Biochemist: The target is histone H1 from the Bacteroidota/Chlorobiota group: MKKSEIELNRYQELLQMVKSFETNFINFYKKGNKSAGVKLRKNMQTIRAYAKSIRFEVQDIRKNKVGIKTKKKNKGQISIFQ

The starting antibody Fv, numbered sequentially along each chain, is: VH: QVQLQQSDAELVKPGASVKISCKASGYSFRVLNIHWAKQKPEQGLEWIGYIIIVVDWPKYNEKFKGKATLTADKSSSTAYMQLNSLTSEDSAVYFCKRDRYDHWGQGTTLTVSS VL: DIQMTQSPASLSVSVGETVTITCRASENIEGLLAWYQQKQGKSPQLLVYAADDLADGVPSRFSGSGSGTQYSLKINSLQSEDFGSYYCQHSYTTSRTFGGGTRLEIK

A model of the two together, with the target as the first chain:
Amino acid sequence: MKKSEIELNRYQELLQMVKSFETNFINFYKKGNKSAGVKLRKNMQTIRAYAKSIRFEVQDIRKNKVGIKTKKKNKGQISIFQ
Amino acid sequence: QVQLQQSDAELVKPGASVKISCKASGYSFRVLNIHWAKQKPEQGLEWIGYIIIVVDWPKYNEKFKGKATLTADKSSSTAYMQLNSLTSEDSAVYFCKRDRYDHWGQGTTLTVSS
Amino acid sequence: DIQMTQSPASLSVSVGETVTITCRASENIEGLLAWYQQKQGKSPQLLVYAADDLADGVPSRFSGSGSGTQYSLKINSLQSEDFGSYYCQHSYTTSRTFGGGTRLEIK
Repeated sequence: MKKSEIELNRYQELLQMVKSFETNFINFYKKGNKSAGVKLRKNMQTIRAYAKSIRFEVQDIRKNKVGIKTKKKNKGQISIFQ
Repeated sequence: QVQLQQSDAELVKPGASVKISCKASGYSFRVLNIHWAKQKPEQGLEWIGYIIIVVDWPKYNEKFKGKATLTADKSSSTAYMQLNSLTSEDSAVYFCKRDRYDHWGQGTTLTVSS
Repeated sequence: DIQMTQSPASLSVSVGETVTITCRASENIEGLLAWYQQKQGKSPQLLVYAADDLADGVPSRFSGSGSGTQYSLKINSLQSEDFGSYYCQHSYTTSRTFGGGTRLEIK
């Protein structure tokens, strides 16, 4: 990803998102707070939706790299990530 | 063909709120995030935060928590930044920027004056 | 947050000179650093990403280098269109702080 400013950004975004849910986990599983369960299910829907978006992004990046690779002639190998 | 079109310049009084928009076109809005930056006259760029568009999930620079609120509308491909309790320190140009690629909005000038 | 210390804050130089701008990160950022150029009244434009990769269309007189906590932008044989402001920004975490900037002025 030579034009990308961030290669690990999606990982860090997901990590921070999950960390932000910690209070809801504690309130539901340890303290029995019923409304925290509703919030937790919403938190999981958020992760699911963003994970789907990331899957699309990865697929698009992969298609572009495969297309570039298959059209290269025998001019010496260039990075397959170009 | 990729464009981030920001709303027009604003002149507002202290204590008011303003909502700046950033409309995206020419790419899939749902797979990328929008970042916001502030630039006071003759000063540097300051990162405000970003929003994950598809899930309307913001993250803020601690300095801007309570000052800025980031939202998005997927149906109109528009990100928003609201600034509250305006003072002269909020007078600046505000930019939106697409995640991962070098595409910036044109900037929105905010002038807070009595 | 990772602090980015950029120097110098300003520089007055002549066309044809070579300049070096530095950025120091408070923590190792693994080469995830970009350089931007900003002309007065305009949006920033990417020059370098991943510490040393030139963005498309950027003249070869620009080069980036560095690793770990220390990074540099070098401009060889300065041209009149190179005057403006320069900023580094890390992308190692989701809190993408900028350096303080460098204003490059014609002498």

Structural biologist: All the structures and binding outcomes we discuss are computed predictions, not measurements.

Biochemist: The first candidate is heavy Trp57→Leu, in CDR-H2, where the tryptophan rests against target Gln16 and Met17. Is it worth it?

Structural biologist: Probably not; binding is predicted to fall sharply, so the starting design remains the incumbent. No reliable pose emerges. Leucine likely cannot cover this helical surface as the broad indole ring does.

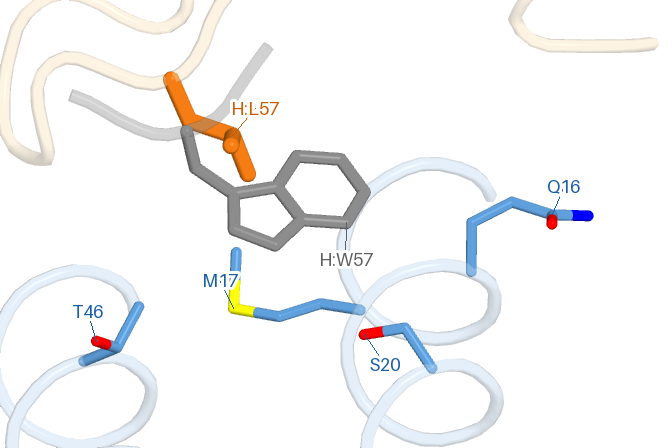
Heavy Trp57→Leu, with the old side chain gray, the new one orange, and target Gln16, Met17, Ser20 and Thr46 blue. Here and below, any dashes link polar atoms that lie close in one sampled model; some don't hold up in repeat predictions, and the text doesn't count them.

Biochemist: Take heavy Arg30→Leu/Tyr50→Ile with light Arg96→Asp. Heavy Arg30's backbone hydrogen-bonds to target Ser53, heavy Tyr50 touches target Glu13, and light Arg96 hydrogen-bonds to target Asn9. Does the modelled complex tighten or loosen?

Structural biologist: It loosens greatly, with no dependable pose. Losing an aromatic contact or reversing a charge could each hurt, but their effects cannot be separated.

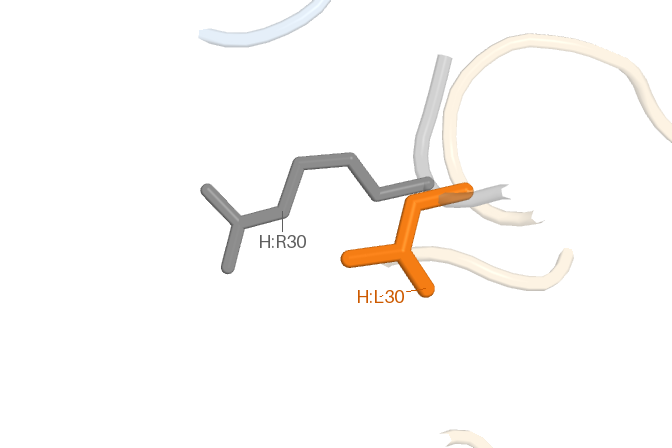
Heavy Arg30→Leu, with no target residue near enough to draw.

Biochemist: Should heavy Asn33→Asp/Val54→Ile/Trp57→Ser go into affinity maturation? The asparagine hydrogen-bonds to target Glu13 and Tyr50, the valine touches that tyrosine, and the tryptophan covers target Gln16 and Met17.

Structural biologist: No; predicted binding suffers badly, and the binder's placement is uncertain. The indole is missing again, and the added acid may repel target Glu13.

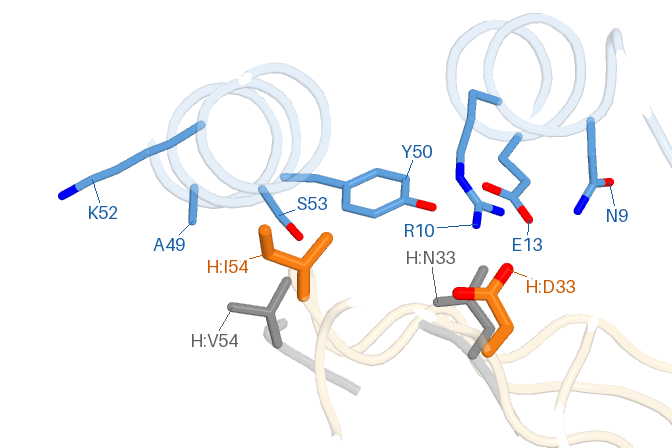
Heavy Asn33→Asp/Val54→Ile, overlaid on the earlier pose near target Glu13 and Tyr50.

Biochemist: Is heavy Phe29→Tyr worthwhile? This CDR-H1 phenylalanine has no consistent target contact.

Structural biologist: Not for binding; little change is expected, so the incumbent stays. The tyrosine makes no lasting contact either. The pose shifts, trading packing at target Glu13 for packing at target Glu57 and Tyr50, perhaps evenly.

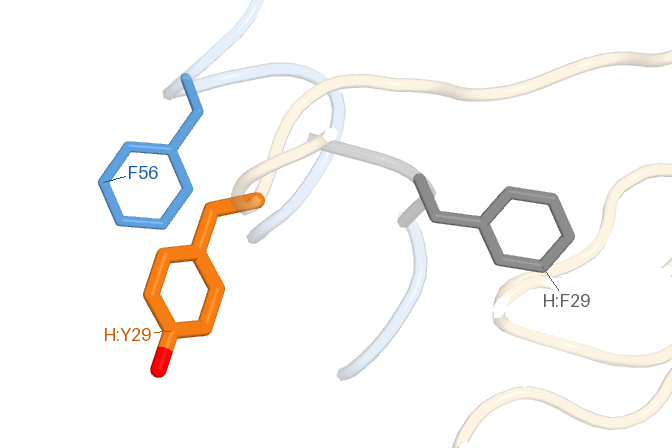
Heavy Phe29→Tyr near target Phe56, with the old binder overlaid on the new pose.

Biochemist: In CDR-H3, heavy Asp99 forms a salt bridge with target Arg10 but sits near the like-charged target Glu13. Does heavy Asp99→Glu tighten or loosen the modelled complex?

Structural biologist: It tightens it and becomes the incumbent. Both charge interactions persist, but the pose shifts. The backbones of light Ser91 and Tyr92 gain hydrogen bonds to target Asn9 and Gln12, and heavy Val55 meets target Tyr50, while heavy Asn33 loses its hydrogen bonds. The longer acid may preserve the bridge while letting neighbouring loops settle better.

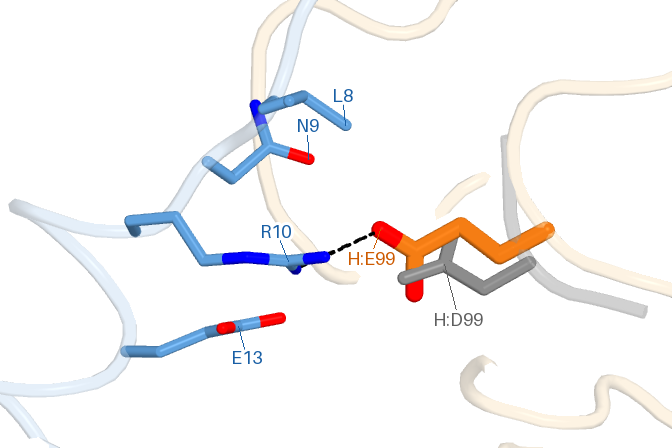
Heavy Asp99→Glu beside target Leu8, Asn9, Arg10 and Glu13.

Biochemist: Should we advance heavy Val55→Thr/Trp57→Val with light Ser91→Asn? Heavy Val55 nestles against target Thr46, Ala49 and Tyr50, the tryptophan touches target Met17, and the serine's backbone bonds to target Asn9.

Structural biologist: No; expected binding is far weaker, with no credible pose. Making CDR-H2 smaller and more polar plausibly spoils its fit against this largely nonpolar patch.

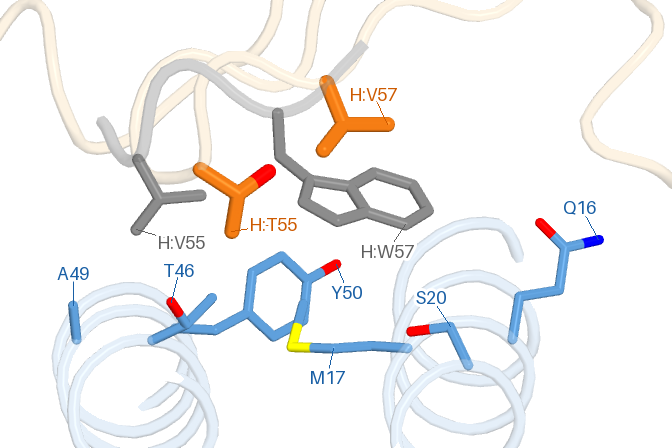
Heavy Val55→Thr/Trp57→Val with target Met17, Thr46, Ala49 and Tyr50.

Biochemist: Consider heavy Arg30→Asn/Tyr50→Lys with light Leu54→Ile/Arg96→Lys. Heavy Tyr50 now hydrogen-bonds to target Glu13, and light Arg96 to target Asn9 and the Glu7 backbone. The other two lack stable contacts. Worth making?

Structural biologist: Probably not; predicted binding drops steeply, leaving the pose unresolved. Lysine may reproduce neither tyrosine's packing nor arginine's spread of hydrogen bonds, though no change is isolated.

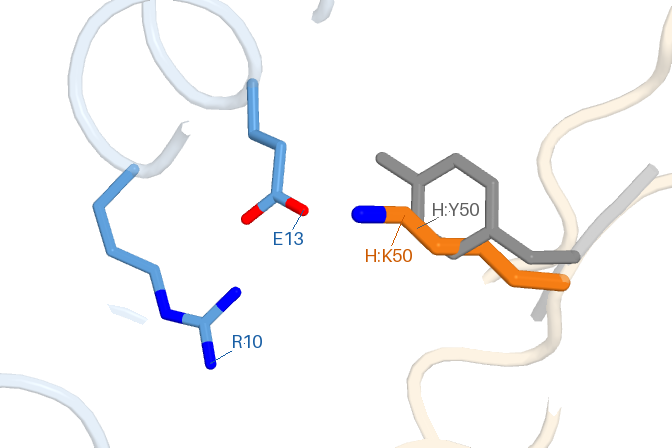
Heavy Tyr50→Lys, overlaid on the earlier pose near target Arg10 and Glu13.

Biochemist: Next is heavy Trp57→Met/Arg100→Tyr with light Leu32→Asn/Thr93→Asn. The tryptophan touches target Met17; the arginine contacts target Leu8 and pairs with Glu57. The leucine meets target Glu7, and the threonine grazes target Asn9 and Gln12. Tighter or looser?

Structural biologist: Much looser in the model, with no trustworthy contacts to read. Removing both the indole and a salt bridge is a likely cause.

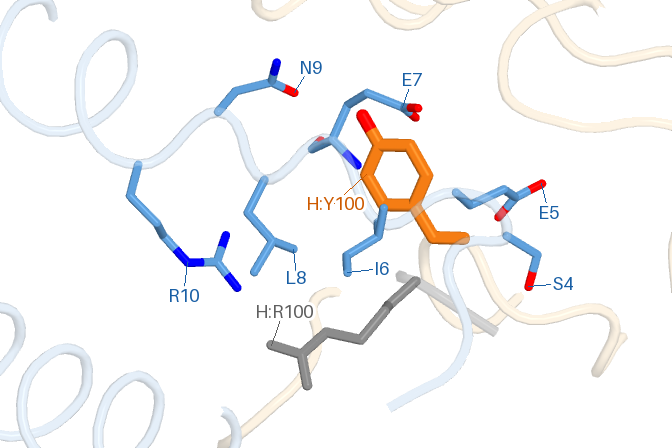
Heavy Arg100→Tyr, overlaid on the earlier pose near target Glu5, Leu8 and Arg10.

Biochemist: Does heavy Ile52→Leu with light Tyr49→His/Leu54→Tyr/Tyr92→Asn belong in affinity maturation? The isoleucine contacts target Glu13 and Tyr50. Light Tyr49 touches target Ser4, light Leu54 has no regular partner, and light Tyr92's backbone bonds to target Gln12.

Structural biologist: No; it is predicted to undermine binding severely. Heavy Leu52 and light His49 keep those contacts, but the pose moves, light Asn92 only brushes target Gln12, and heavy Tyr50 loses its hydrogen bond to target Glu13. These modest differences do not fully explain the drop.

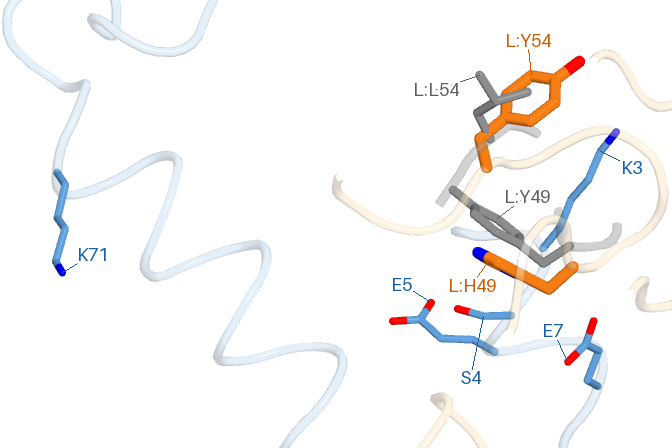
Light Tyr49→His/Leu54→Tyr near target Lys3, Ser4 and Glu5.

Biochemist: How about heavy Val31→Lys with light Tyr49→Thr/Tyr92→Ser? The valine has no persistent contact, while the tyrosines meet target Ser4 and Gln12 as before. Worth it?

Structural biologist: Probably, yes. A gain in binding is predicted, making this the incumbent. In a shifted pose, heavy Lys31 forms a salt bridge with target Asp60, light Thr49 in the framework skims target Glu5, and light Ser92 keeps the backbone bond. Heavy Arg100 also reaches target Glu5. Better charge pairing may contribute, but the credit belongs to the set.

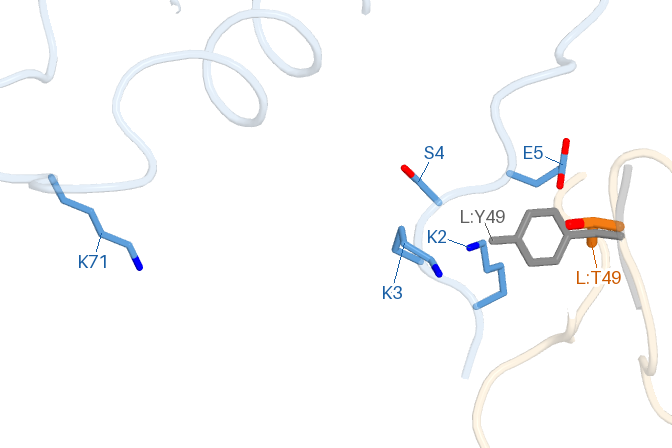
Light Tyr49→Thr near target Lys2, Lys3, Ser4 and Glu5.

Biochemist: Does heavy Asn33→Phe/Glu99→Met/Asp102→Trp tighten or loosen things? The asparagine again hydrogen-bonds to target Glu13, the glutamate touches target Leu8 and pairs with Arg10, and the aspartate lacks a steady partner.

Structural biologist: The computed complex loosens drastically and has no well-defined pose. Hydrophobic replacements probably leave those charged target residues without polar partners.

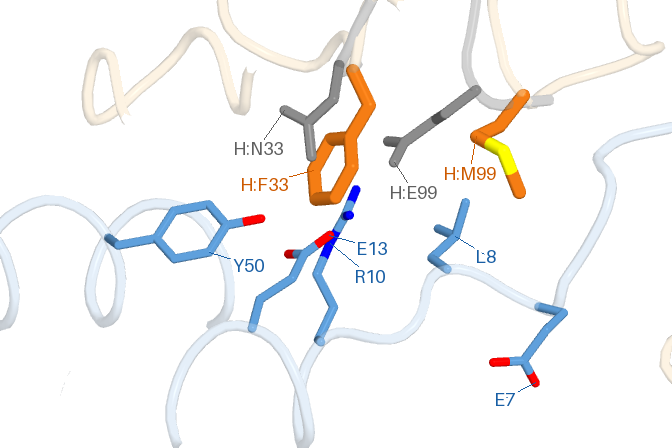
Heavy Asn33→Phe/Glu99→Met, overlaid on the earlier pose near target Leu8, Arg10 and Glu13.

Biochemist: Should heavy Leu32→His/Tyr101→Gly with light Leu32→Ala/Asp53→Glu go forward? Heavy Leu32 grazes target Arg10, and heavy Tyr101 lies against target Glu5. Light Leu32 touches target Glu7, and light Asp53 bridges to target Lys2.

Structural biologist: Yes; it boosts predicted binding and becomes the incumbent. Light Glu53 keeps the salt bridge, while the other three make little or no contact. Heavy Trp57 leaves target Gln16 and gains Ser20, Phe21 and Thr46, although heavy Lys31 loses its bridge. Trimming bulky side chains may let the indole seat more fully.

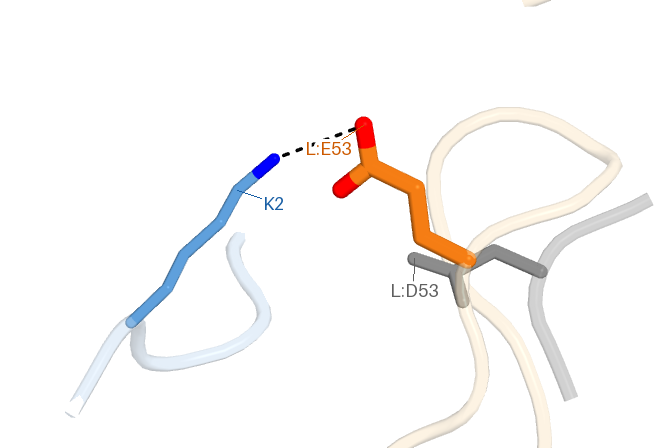
Light Asp53→Glu beside target Lys2.

Biochemist: Is heavy Arg100→Tyr with light Thr93→Tyr/Thr94→Gln worth having? The arginine now pairs with target Glu5 and Asp60 and lies along Leu8, Glu57 and Ile61. Light Thr93 skims target Asn9 and Gln12; light Thr94 touches target Asn9 and hydrogen-bonds to Gln16.

Structural biologist: Probably not; a large loss of binding is predicted. The pose changes, and although light Tyr93 gains contacts, light Gln94 scarcely reaches target Gln12 and heavy Tyr100 merely brushes target Ser79 and Ile80. I suspect the acidic site needs its positive partner.

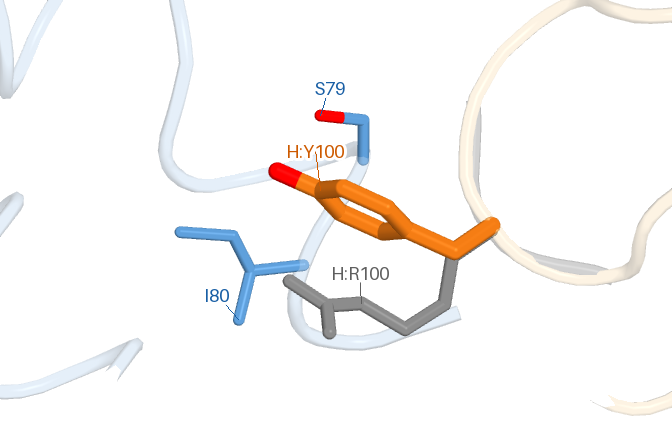
Heavy Arg100→Tyr near target Ser79 and Ile80, with the old binder overlaid on the new pose.

Biochemist: Take heavy Tyr50→His/Val55→Ser with light Thr93→Leu/Arg96→Leu. The tyrosine bonds to target Glu13, and the valine contacts target Thr46, Ala49 and Tyr50. The threonine makes glancing contacts, while the arginine bonds to target Asn9 and the Glu7 and Leu8 backbones. Tighter or looser?

Structural biologist: Far looser, by prediction. In a shifted pose, heavy His50 hardly reaches target Glu13, and heavy Ser55 bonds to the target backbone at Thr46 and Tyr50. Light Leu93 meets target Gln12 and Glu13, and light Leu96 meets target Phe81. Leucine cannot supply arginine's hydrogen bonds, which may weaken the hold on the target's N-terminal loop.

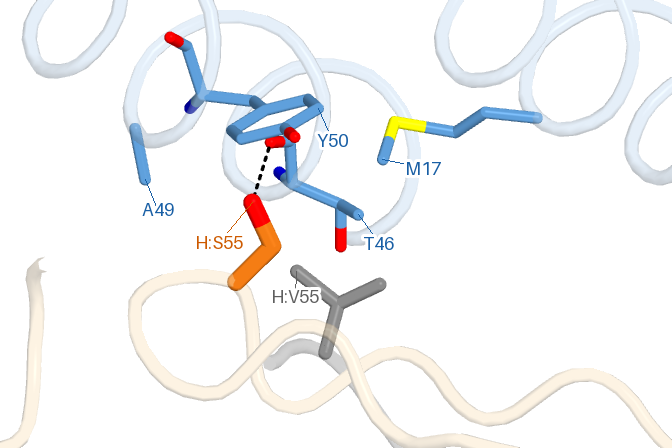
Heavy Val55→Ser with target Met17, Thr46, Ala49 and Tyr50.

Biochemist: Should heavy Arg100→Lys enter affinity maturation? That is the arginine bridging target Glu5 and Asp60.

Structural biologist: It is optional; predicted binding is about the same, and the incumbent stays. Lysine pairs with target Glu57 instead and still touches target Leu8, though it sits near the positive target Arg10. A long, positively charged side chain seems sufficient here.

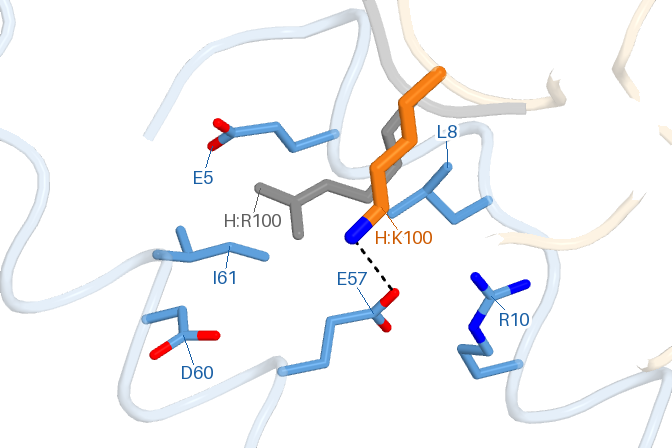
Heavy Arg100→Lys among target Glu5, Leu8, Glu57 and Asp60.

Biochemist: Heavy Ile52 sits against target Glu13 and Tyr50. Is heavy Ile52→Tyr worth a place?

Structural biologist: Probably not; computed binding falls a long way, and no convincing pose remains. The ring is probably too bulky for the space against the two target helices.

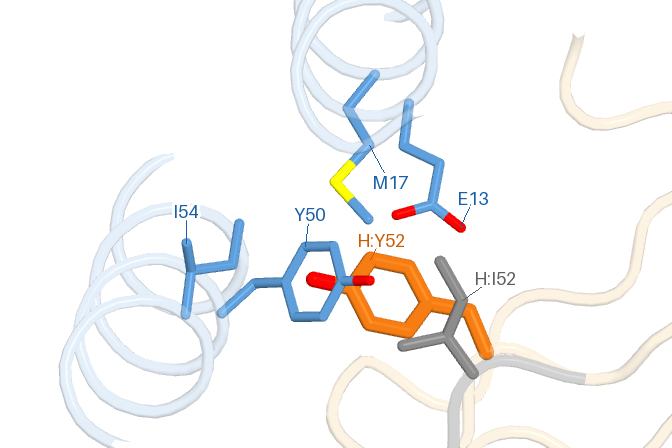
Heavy Ile52→Tyr, overlaid on the earlier pose near target Glu13, Met17, Tyr50 and Ile54.

Biochemist: What about heavy Val55→Tyr/Glu99→Gln with light Ser91→His/Arg96→Ile? The valine occupies the patch around target Ala49, the glutamate pairs with target Arg10, and both light residues hydrogen-bond to target Glu7 and Asn9. Does the complex tighten or loosen?

Structural biologist: The modelled complex loosens markedly, and its geometry is uncertain. Crowding, a lost salt bridge and missing hydrogen bonds could all contribute.

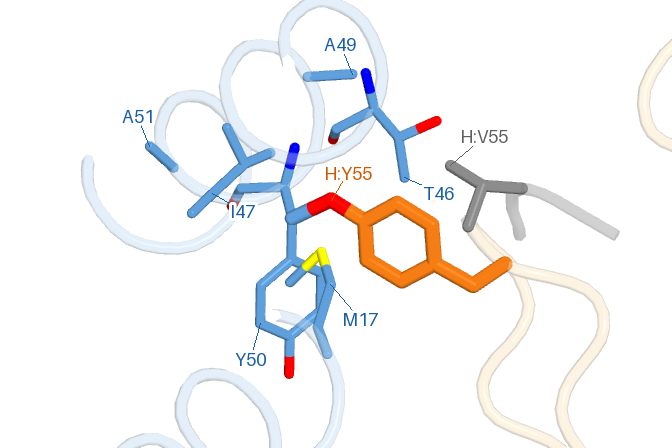
Heavy Val55→Tyr near target Met17, Thr46, Ala49 and Tyr50.

Biochemist: Light Ser92 hydrogen-bonds through its backbone to target Asn9 and Gln12. Should light Ser92→Asn go forward?

Structural biologist: It is optional; expected binding is essentially unaffected, so the incumbent keeps serine. Asparagine retains the bond to target Gln12, though not Asn9. A backbone contact probably depends little on the side chain.

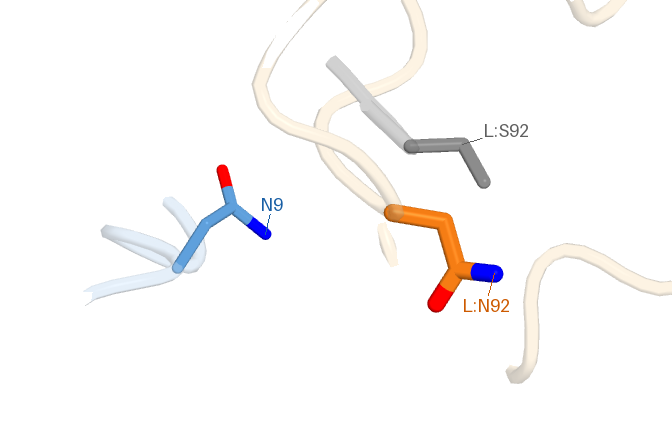
Light Ser92→Asn beside target Asn9.

Biochemist: Which design is best overall?

Structural biologist: The one carrying heavy Val31→Lys/Leu32→His/Asp99→Glu/Tyr101→Gly and light Leu32→Ala/Tyr49→Thr/Asp53→Glu/Tyr92→Ser. It is predicted to bind far better than the start, with a confidently modelled interface.

Its sequence is: VH: QVQLQQSDAELVKPGASVKISCKASGYSFRKHNIHWAKQKPEQGLEWIGYIIIVVDWPKYNEKFKGKATLTADKSSSTAYMQLNSLTSEDSAVYFCKRERGDHWGQGTTLTVSS VL: DIQMTQSPASLSVSVGETVTITCRASENIEGALAWYQQKQGKSPQLLVTAADELADGVPSRFSGSGSGTQYSLKINSLQSEDFGSYYCQHSSTTSRTFGGGTRLEIK

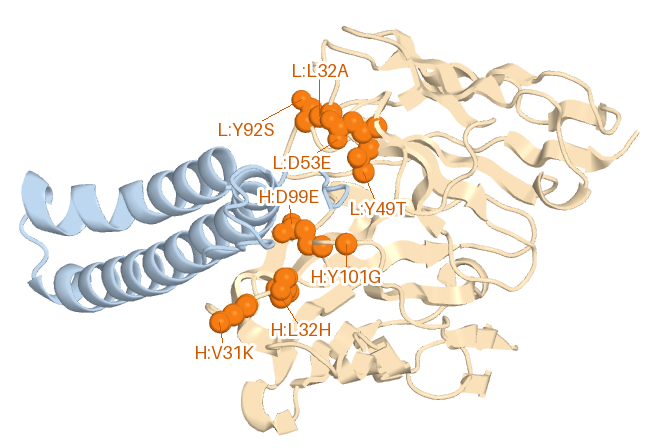
The final complex, with the target pale blue, the binder pale orange and side chains differing from the start as orange spheres.

Biochemist: So what does this target want from a binder?

Structural biologist: The predictions favor a hydrophobic CDR-H2 against the helices. That means tryptophan at heavy 57 over target Met17 and Phe21, and compact nonpolar residues at heavy 52, 54 and 55 around target Tyr50. Nearby, heavy Tyr50 supplies a hydrogen bond to target Glu13.

In CDR-H3, they favor complementary charges: glutamate over aspartate at heavy 99 for target Arg10, and arginine or lysine at heavy 100 for the target's acids. In CDR-L3, light Ser91, Arg96 and the backbone of light 92 hydrogen-bond along target Glu7 to Gln12, while an acid at light 53 pairs with target Lys2. Smaller residues at heavy 101 and light 32 and 49 are favored too, though only as parts of combinations.

The clearest things to avoid are shrinking heavy Trp57 to leucine and enlarging heavy Ile52 to tyrosine, since each alone sharply lowers predicted binding. Removing the charge at heavy 99 or 100, or replacing heavy Tyr50 or light Arg96, also looks risky, although that evidence comes only from candidates with several changes.